# Editing a nanobody against a PRC-barrel protein

The starting nanobody rests its CDR2 loop against a PRC-barrel domain-containing protein, with CDR1 and CDR3 meeting the surface nearby. All structures and binding effects here are computed, not measured.

Target: MKRSVKSLIGFTIGATDGEIGTVKEFYFDDKTWTIRYLIVDTGNWLSGRKVLISPEAVITPNWELETFFVNLTMDQVKNSPTTDTEKPVSRQHEIELYKHYTWGSYWGGMGLSGMASSFPISMGEEIEKENEVPVNDTSEYDSNLRSTANVKGYNIKASDGEIGDVVDFIFDDSNWNLVFMVVDTGSWFPGKKVLISPKWVKDINWYTSTVMVNCTVDHVKNSPEYQPDEQISESYEANLQNYYGKAIYTKEES

Starting nanobody: QVQLQESGGGLVQAGGSLRLSCAASRSLDDIVLDNWYRQPPGMQRELVATILKLGFILYADSVKGRFTISRDRARNTVYLQMNSLKPEDTGVYYCNAVEGEFAYYSRIEYWGQGTQVTVSS

The predicted pose of the binder on its target:
Amino acid sequence: MKRSVKSLIGFTIGATDGEIGTVKEFYFDDKTWTIRYLIVDTGNWLSGRKVLISPEAVITPNWELETFFVNLTMDQVKNSPTTDTEKPVSRQHEIELYKHYTWGSYWGGMGLSGMASSFPISMGEEIEKENEVPVNDTSEYDSNLRSTANVKGYNIKASDGEIGDVVDFIFDDSNWNLVFMVVDTGSWFPGKKVLISPKWVKDINWYTSTVMVNCTVDHVKNSPEYQPDEQISESYEANLQNYYGKAIYTKEES
Amino acid sequence: QVQLQESGGGLVQAGGSLRLSCAASRSLDDIVLDNWYRQPPGMQRELVATILKLGFILYADSVKGRFTISRDRARNTVYLQMNSLKPEDTGVYYCNAVEGEFAYYSRIEYWGQGTQVTVSS
């Protein structure tokens, strides 16, 4: 099911033996547009410490209780590597985190679940060395992680002008992929919001906070309106895909 | 494969109590959380209570303080003790169990067939 990322802020995180905090924001991988972490504020329990929880730890989202149940213990979370969420997350820090929780890495095309590791699960030191080596994909250990909270407010520029700003994201709860950006066109059509697929993005400048889309201003403004309080239907998605043209999807995959 | 069977439903007067049971066909050790749901007449199924593997429990606000979820691992059974029952508690009650360590790849859910609870005023 497609869901608003904004709507999940404040959800409770329930470990197997107790509550560990509430969802503050999300980190996603800017190469695959996949949510990689829930950023959890531990509140009074750990004096407001922020912790990173992989969606892989989520057993089942409970939408009625506004709670993510995770297959972790409070002790595992308490003893996890400390994360400074005011700084970019390094690949080295991710390696330590994945070692602590025994998660399968998402980088390098390898993971613990299944048998995707190029260094099979065997002795612990081999796993540690492999996890350390793959983080050198950049000299600064850049993990390509971006905060959804920081990308909010990015300006959308079409080929012929500016459209509006990113105000939310839509993700698929089956695979945690970001499938749309929600764009407020308020300066042109007050109250109208539209959805833009990451696949339609030509370029993103992370330093100027700008998203370039392969469309015109009129194209974006006249797209089917998004209703934030409504579930995204299959018919709405099909209409949106038809509106932006068949060529986009046939070039991507058929 | 886990099969779940609810029992203990029935007709009860307002203010009364019932104890629902959800018997599992095999050990609950692989189950990471258990739920009770209910479906009121003509309404959508709604969550009532959740118990996690190591004892974390949540209740819906509408039943908090009146209902108690519990687990007996020796009998492979999850219970819902329902006290101070109200007519609005009427519905079909379902148990649900979630197996697996990672929600993203291999979560398996099991559902019971349901048991009717009717609370008369």

Numbering is sequential along each chain, not by an antibody scheme. Binder residues 54–56 form backbone hydrogen bonds with target T16, while hydrophobic side chains cover target I59, L65 and F69. Each mutant is compared with the template, the best design so far.

## 1. F56Y/E101L

Q: Binder F56 lies across target G14, D17–E19 and F69, and E101 in CDR3 has a backbone hydrogen bond with target N71. How does F56Y/E101L rate for binding?

A: Beneficial, by prediction, so it becomes the template. Y56 keeps the ring's contacts, while L101 only grazes N71. Neither edit is isolated, and the contacts don't explain the gain.

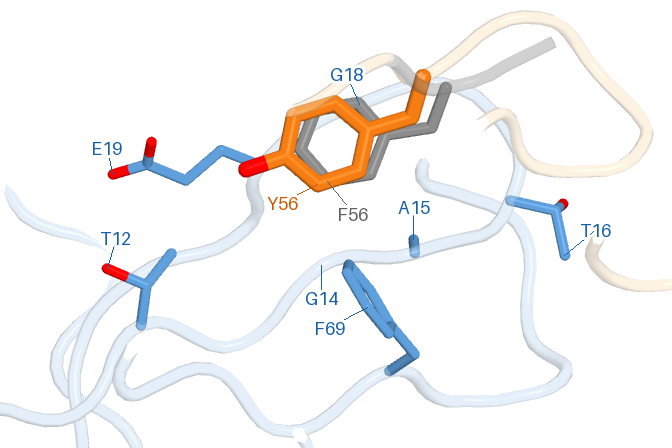
F56Y near target G14, E19 and F69, with the old side chain gray, the new one orange and target residues blue. Dashes in these pictures mark polar contacts in a single prediction; the description keeps to bonds found in a majority of the models.

## 2. V32L/L54G

Q: Binder V32 in CDR1 touches target I59, and L54 rests against target T16 and D17. Would V32L/L54G strengthen the grip?

A: Yes, predicted binding strengthens, and both edits stay. The longer L32 also reaches target N71. G54 keeps only the backbone bond to T16, but its flexibility may help the loop settle.

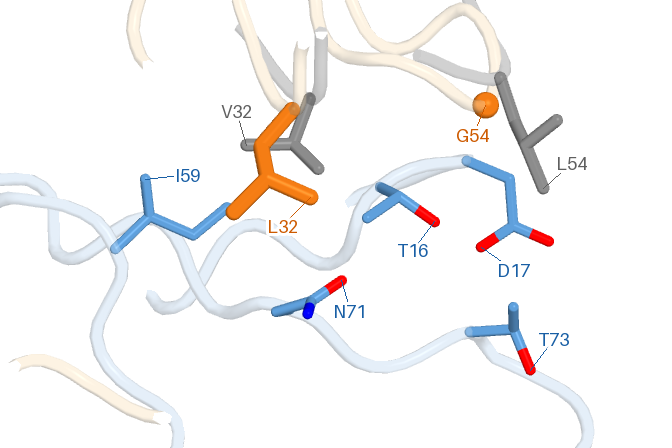
V32L/L54G with target T16, D17, I59 and N71.

## 3. G55Q

Q: Binder G55 hydrogen-bonds to target T16, backbone to backbone. How does G55Q look for binding?

A: Very poor; predicted binding deteriorates sharply, and no reliable pose emerges. The loop may need a backbone shape that glycine adopts most easily.

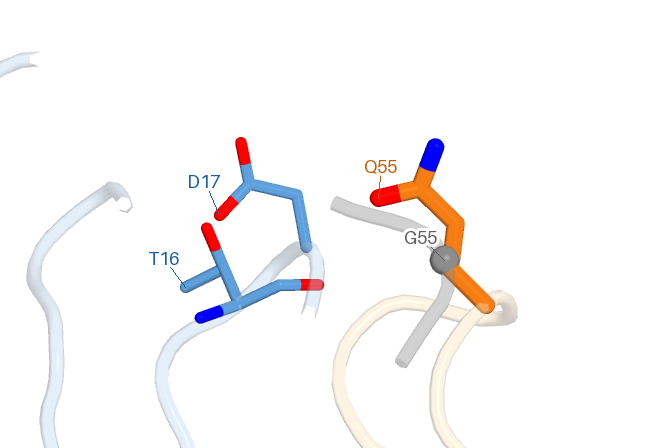
G55Q beside target T16 and D17.

## 4. G55K/Y56F

Q: Binder G55 and Y56 both bond to target T16, and the ring covers target G14, D17–E19 and F69. Does G55K/Y56F leave affinity intact?

A: No, predicted affinity drops steeply, and the placement becomes uncertain. The starting design accommodates F56, so losing glycine is the likelier cause.

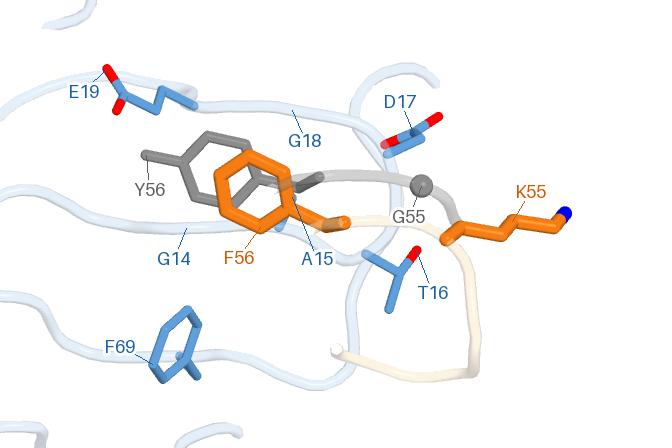
G55K/Y56F with target T16, D17, E19 and F69.

## 5. G54E/Y56E

Q: Binder G54 bonds to the backbone of target T16, and Y56 lies along the neighboring residues. Is G54E/Y56E a stronger binder than the template?

A: No, it is predicted to be far weaker, with no dependable pose. Losing the ring may hurt, as may adding negative charges near target D17 and E19.

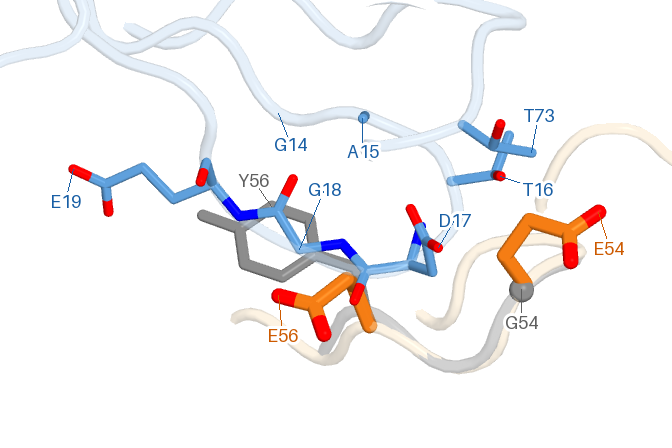
G54E/Y56E laid onto the earlier pose, near target T16, D17 and E19.

## 6. Y56I

Q: Binder Y56 spans target G14, D17–E19 and F69. How does Y56I rate?

A: Very harmful, most likely, and the modelled pose is unreliable. Hydrophobicity alone seems insufficient: branched isoleucine probably cannot lie against this glycine-containing surface as a flat ring does.

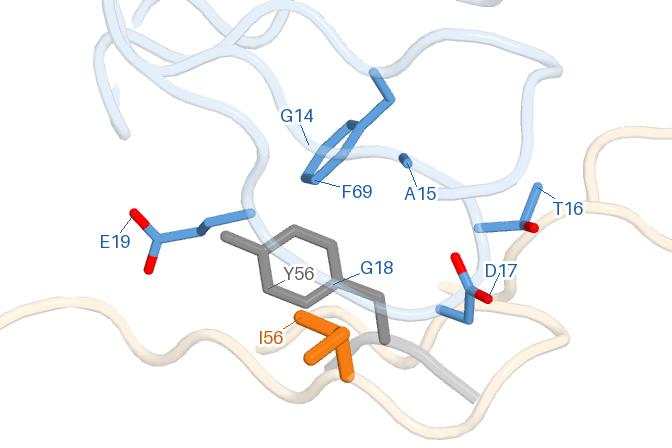
Y56I with target G14, G18, E19 and F69.

## 7. L52Y/G54A

Q: Binder L52 in CDR2 contacts target T16 and F69, and G54 bonds to that threonine. Would L52Y/G54A tighten the grip?

A: No, the predicted grip weakens greatly, without a trustworthy pose. Tyrosine may be too bulky here, though alanine could also disturb the loop.

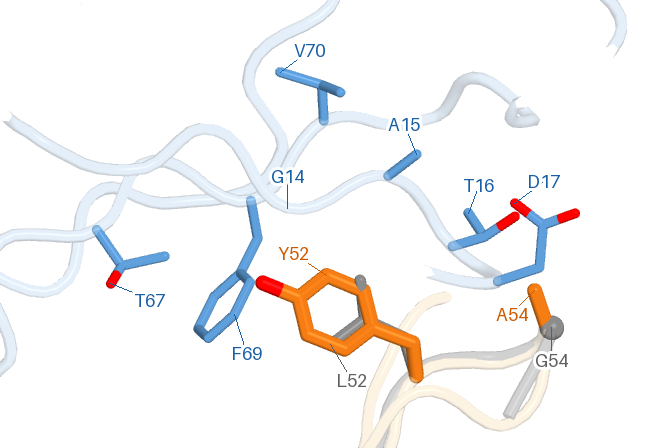
L52Y/G54A laid onto the earlier pose, near target T16 and F69.

## 8. L58I/A103H

Q: Binder L58, just past the CDR2 loop's tip, touches target L65, T67 and F69, while A103 in CDR3 brushes target E56. How does L58I/A103H look?

A: Unremarkable, with predicted binding about unchanged, so the template stands. I58 loses T67, H103 finds no steady partner, and binder R107 slips off target T60. Keeping the L65 and F69 contacts may suffice.

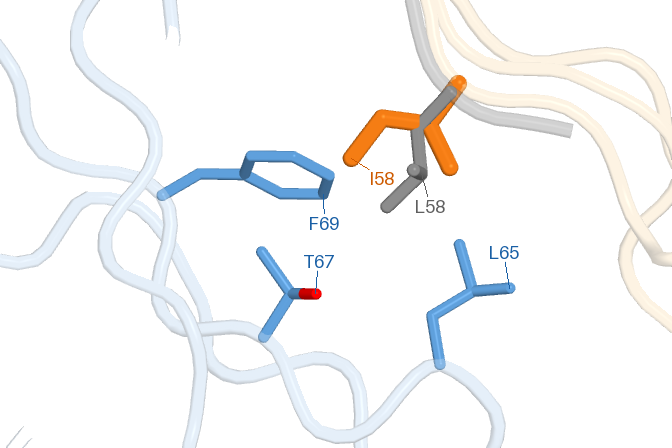
L58I with target L65, T67 and F69.

## 9. Y104V/R107S

Q: In CDR3, binder Y104 leans on target E56, while R107 touches target I59 and T60 and bonds to the I59 backbone. Does Y104V/R107S preserve affinity?

A: Yes, predicted affinity is roughly intact, but neither edit is kept. V104 merely skims target G114, and S107 target I59, suggesting that the original side chains contribute little.

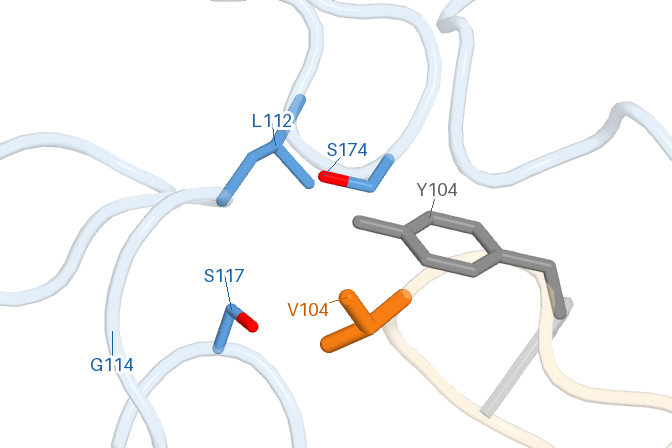
Y104V, with the old binder laid onto the new pose, near target L112, G114 and S117.

## 10. L52V/G54S

Q: Binder L52 meets target T16 and F69, and G54 pairs with that threonine's backbone. Is L52V/G54S stronger than the template?

A: No, far weaker by prediction, and its position is uncertain. Valine may be too short to fill leucine's space, or serine may restrict the loop.

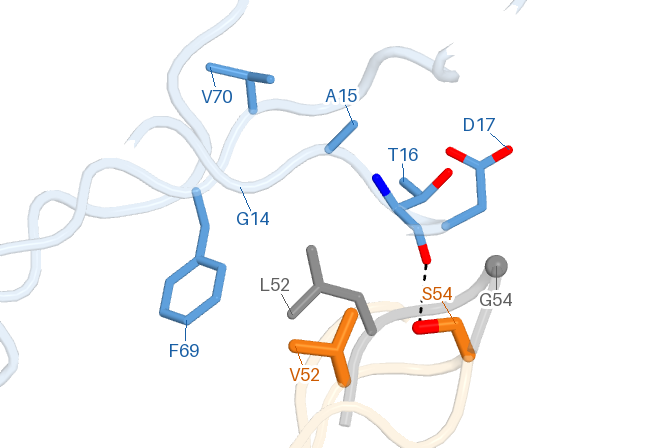
L52V/G54S with target T16, D17 and F69.

## 11. L58K

Q: Binder L58 sits against target L65, T67 and F69. How does L58K rate?

A: Beneficial, most likely, and it becomes the template. K58 still touches L65 and F69 and now hydrogen-bonds to T67; binder F102 also gains target F119. Lysine's greasy stem and polar tip probably suit this mixed patch.

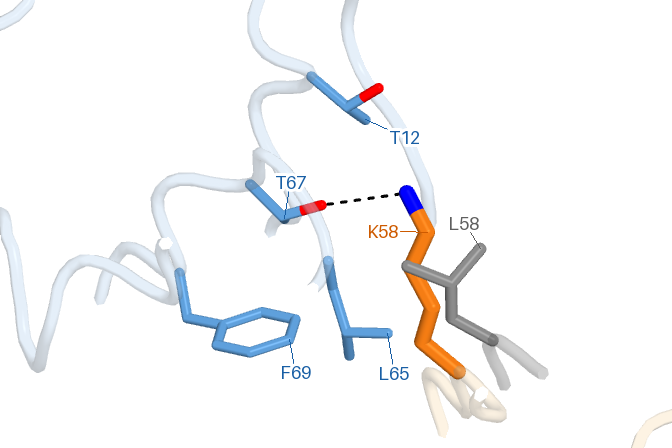
L58K with target T12, L65, T67 and F69.

## 12. G54R/Y105F

Q: Binder G54 bonds to target T16, while Y105 in CDR3 touches target P55 and E56 and bonds to the E56 backbone. Would G54R/Y105F strengthen the grip?

A: No, predicted binding weakens severely. The pose shifts, neither new residue makes steady contact, and binder K53 and R107 lose their holds on target T16 and I59. Either arginine's bulk or the missing tyrosine hydroxyl could be responsible.

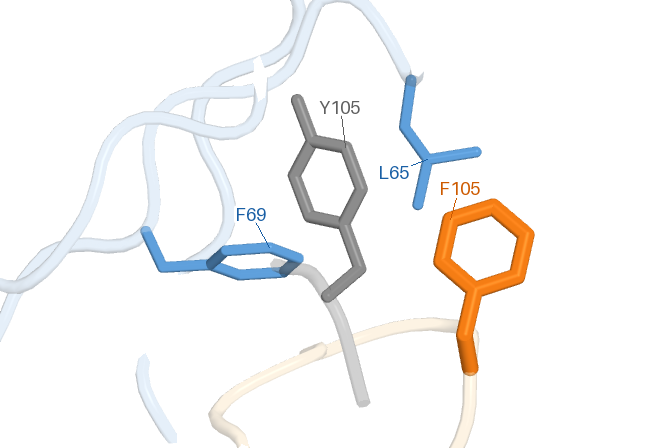
Y105F, with the old binder laid onto the new pose, near target L65 and F69.

## 13. T50P/Y104H

Q: Binder T50, at the start of CDR2, touches target F69, and Y104 touches target E56. How does T50P/Y104H look?

A: Promising: predicted binding improves, and both edits are kept. The pose shifts, with P50 meeting target L65 and F69 and H104 making no steady contact. Binder Y56 gains a hydrogen bond to target E19, and L101 settles against target I59 and N71. These gains may outweigh the contacts lost by binder L33, K53 and F102, though neither edit can be credited alone.

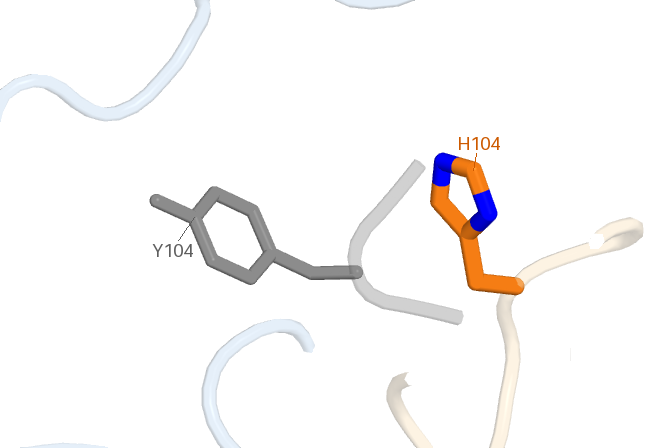
Y104H, with the old binder laid onto the new pose and no target residue close enough to draw.

## 14. K53H/G55H

Q: Binder K53 in CDR2 only grazes target T16, to which G55 bonds. Does K53H/G55H leave affinity intact?

A: No, predicted affinity falls sharply. Yet H55 keeps the backbone bond, H53 touches T16 and bonds to target N71, and binder F102 gains target D173. The contacts don't explain the loss; strain from replacing glycine might.

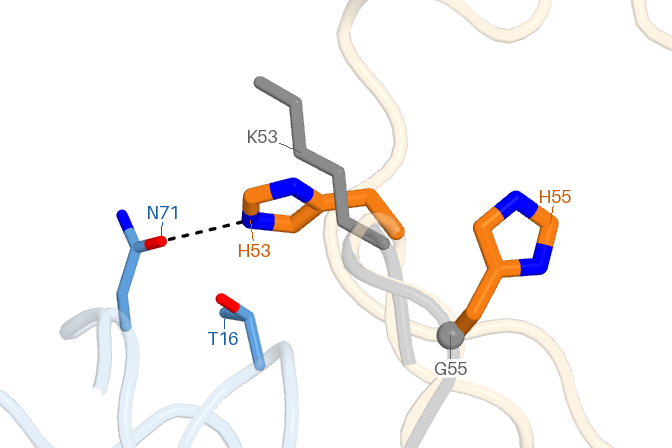
K53H/G55H with target T16 and N71.

## 15. L52F/F102M

Q: Binder L52 touches target T16 and F69. F102 in CDR3 forms backbone bonds with target V58 and I59 and rests against V58 and P61. Is L52F/F102M stronger than the template?

A: No, it is predicted to be much weaker. F52 adds target A15 and I59, and M102 adds target D173, but binder L33 loses target I59. The new ring may crowd it out, though methionine could share the blame.

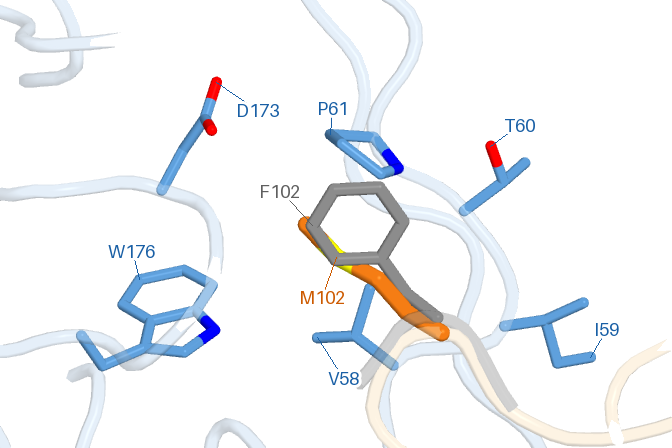
F102M with target V58, I59, P61 and D173.

## 16. Y56S

Q: Binder Y56 covers target G14, D17–E19 and F69 and hydrogen-bonds to target T16 and E19. How does Y56S rate?

A: Very harmful, by prediction. S56 makes no steady contact, binder G55 loses its T16 bond, and binder L32 and L101 leave target N71, despite some new contacts elsewhere. The ring probably anchors the whole loop.

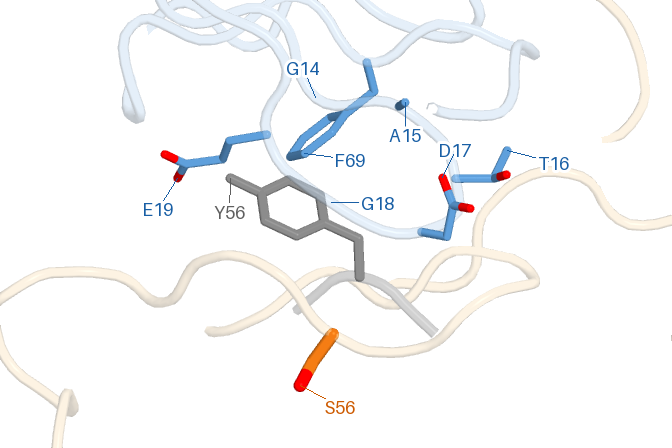
Y56S with target G14, T16, E19 and F69.

## What the target wants

The best design is mutant 13, carrying V32L/T50P/L54G/F56Y/L58K/E101L/Y104H. Its modelled interface is confident, and it is predicted to bind far better than the start.

Final nanobody: QVQLQESGGGLVQAGGSLRLSCAASRSLDDILLDNWYRQPPGMQRELVAPILKGGYIKYADSVKGRFTISRDRARNTVYLQMNSLKPEDTGVYYCNAVEGLFAHYSRIEYWGQGTQVTVSS

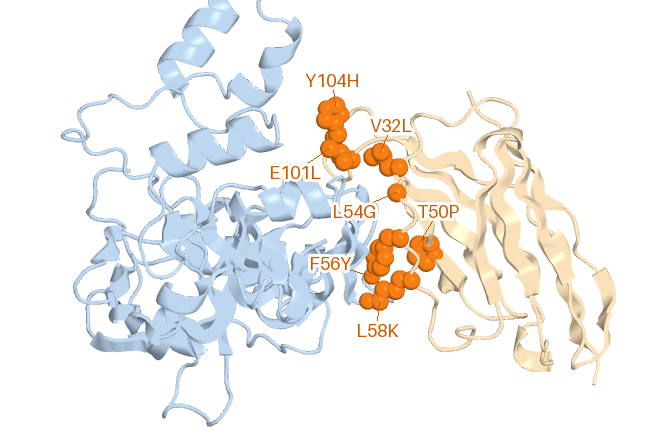
The final complex, with the target pale blue, the binder pale orange and the changed side chains as orange spheres.

The predictions favor a CDR2 backbone bonded to target T16, with glycine at binder 55 and an aromatic ring at 56, where tyrosine can also bond to target E19. They lean toward binder L52 and G54, although these are only tested alongside other edits.

Around that core, they favor hydrophobic cover: binder L32, L33 and L101 on target I59, and P50 on target L65 and F69. Binder K58 supplies a long side chain whose polar tip finally bonds to target T12 and T67, while the binder F102 backbone pairs with target V58 and I59. Binder positions 104 and 107 appear tolerant.

The predictions argue against a side chain at binder 55, a nonaromatic residue at 56 and, less certainly, resizing L52 or adding negative charge near target D17 and E19.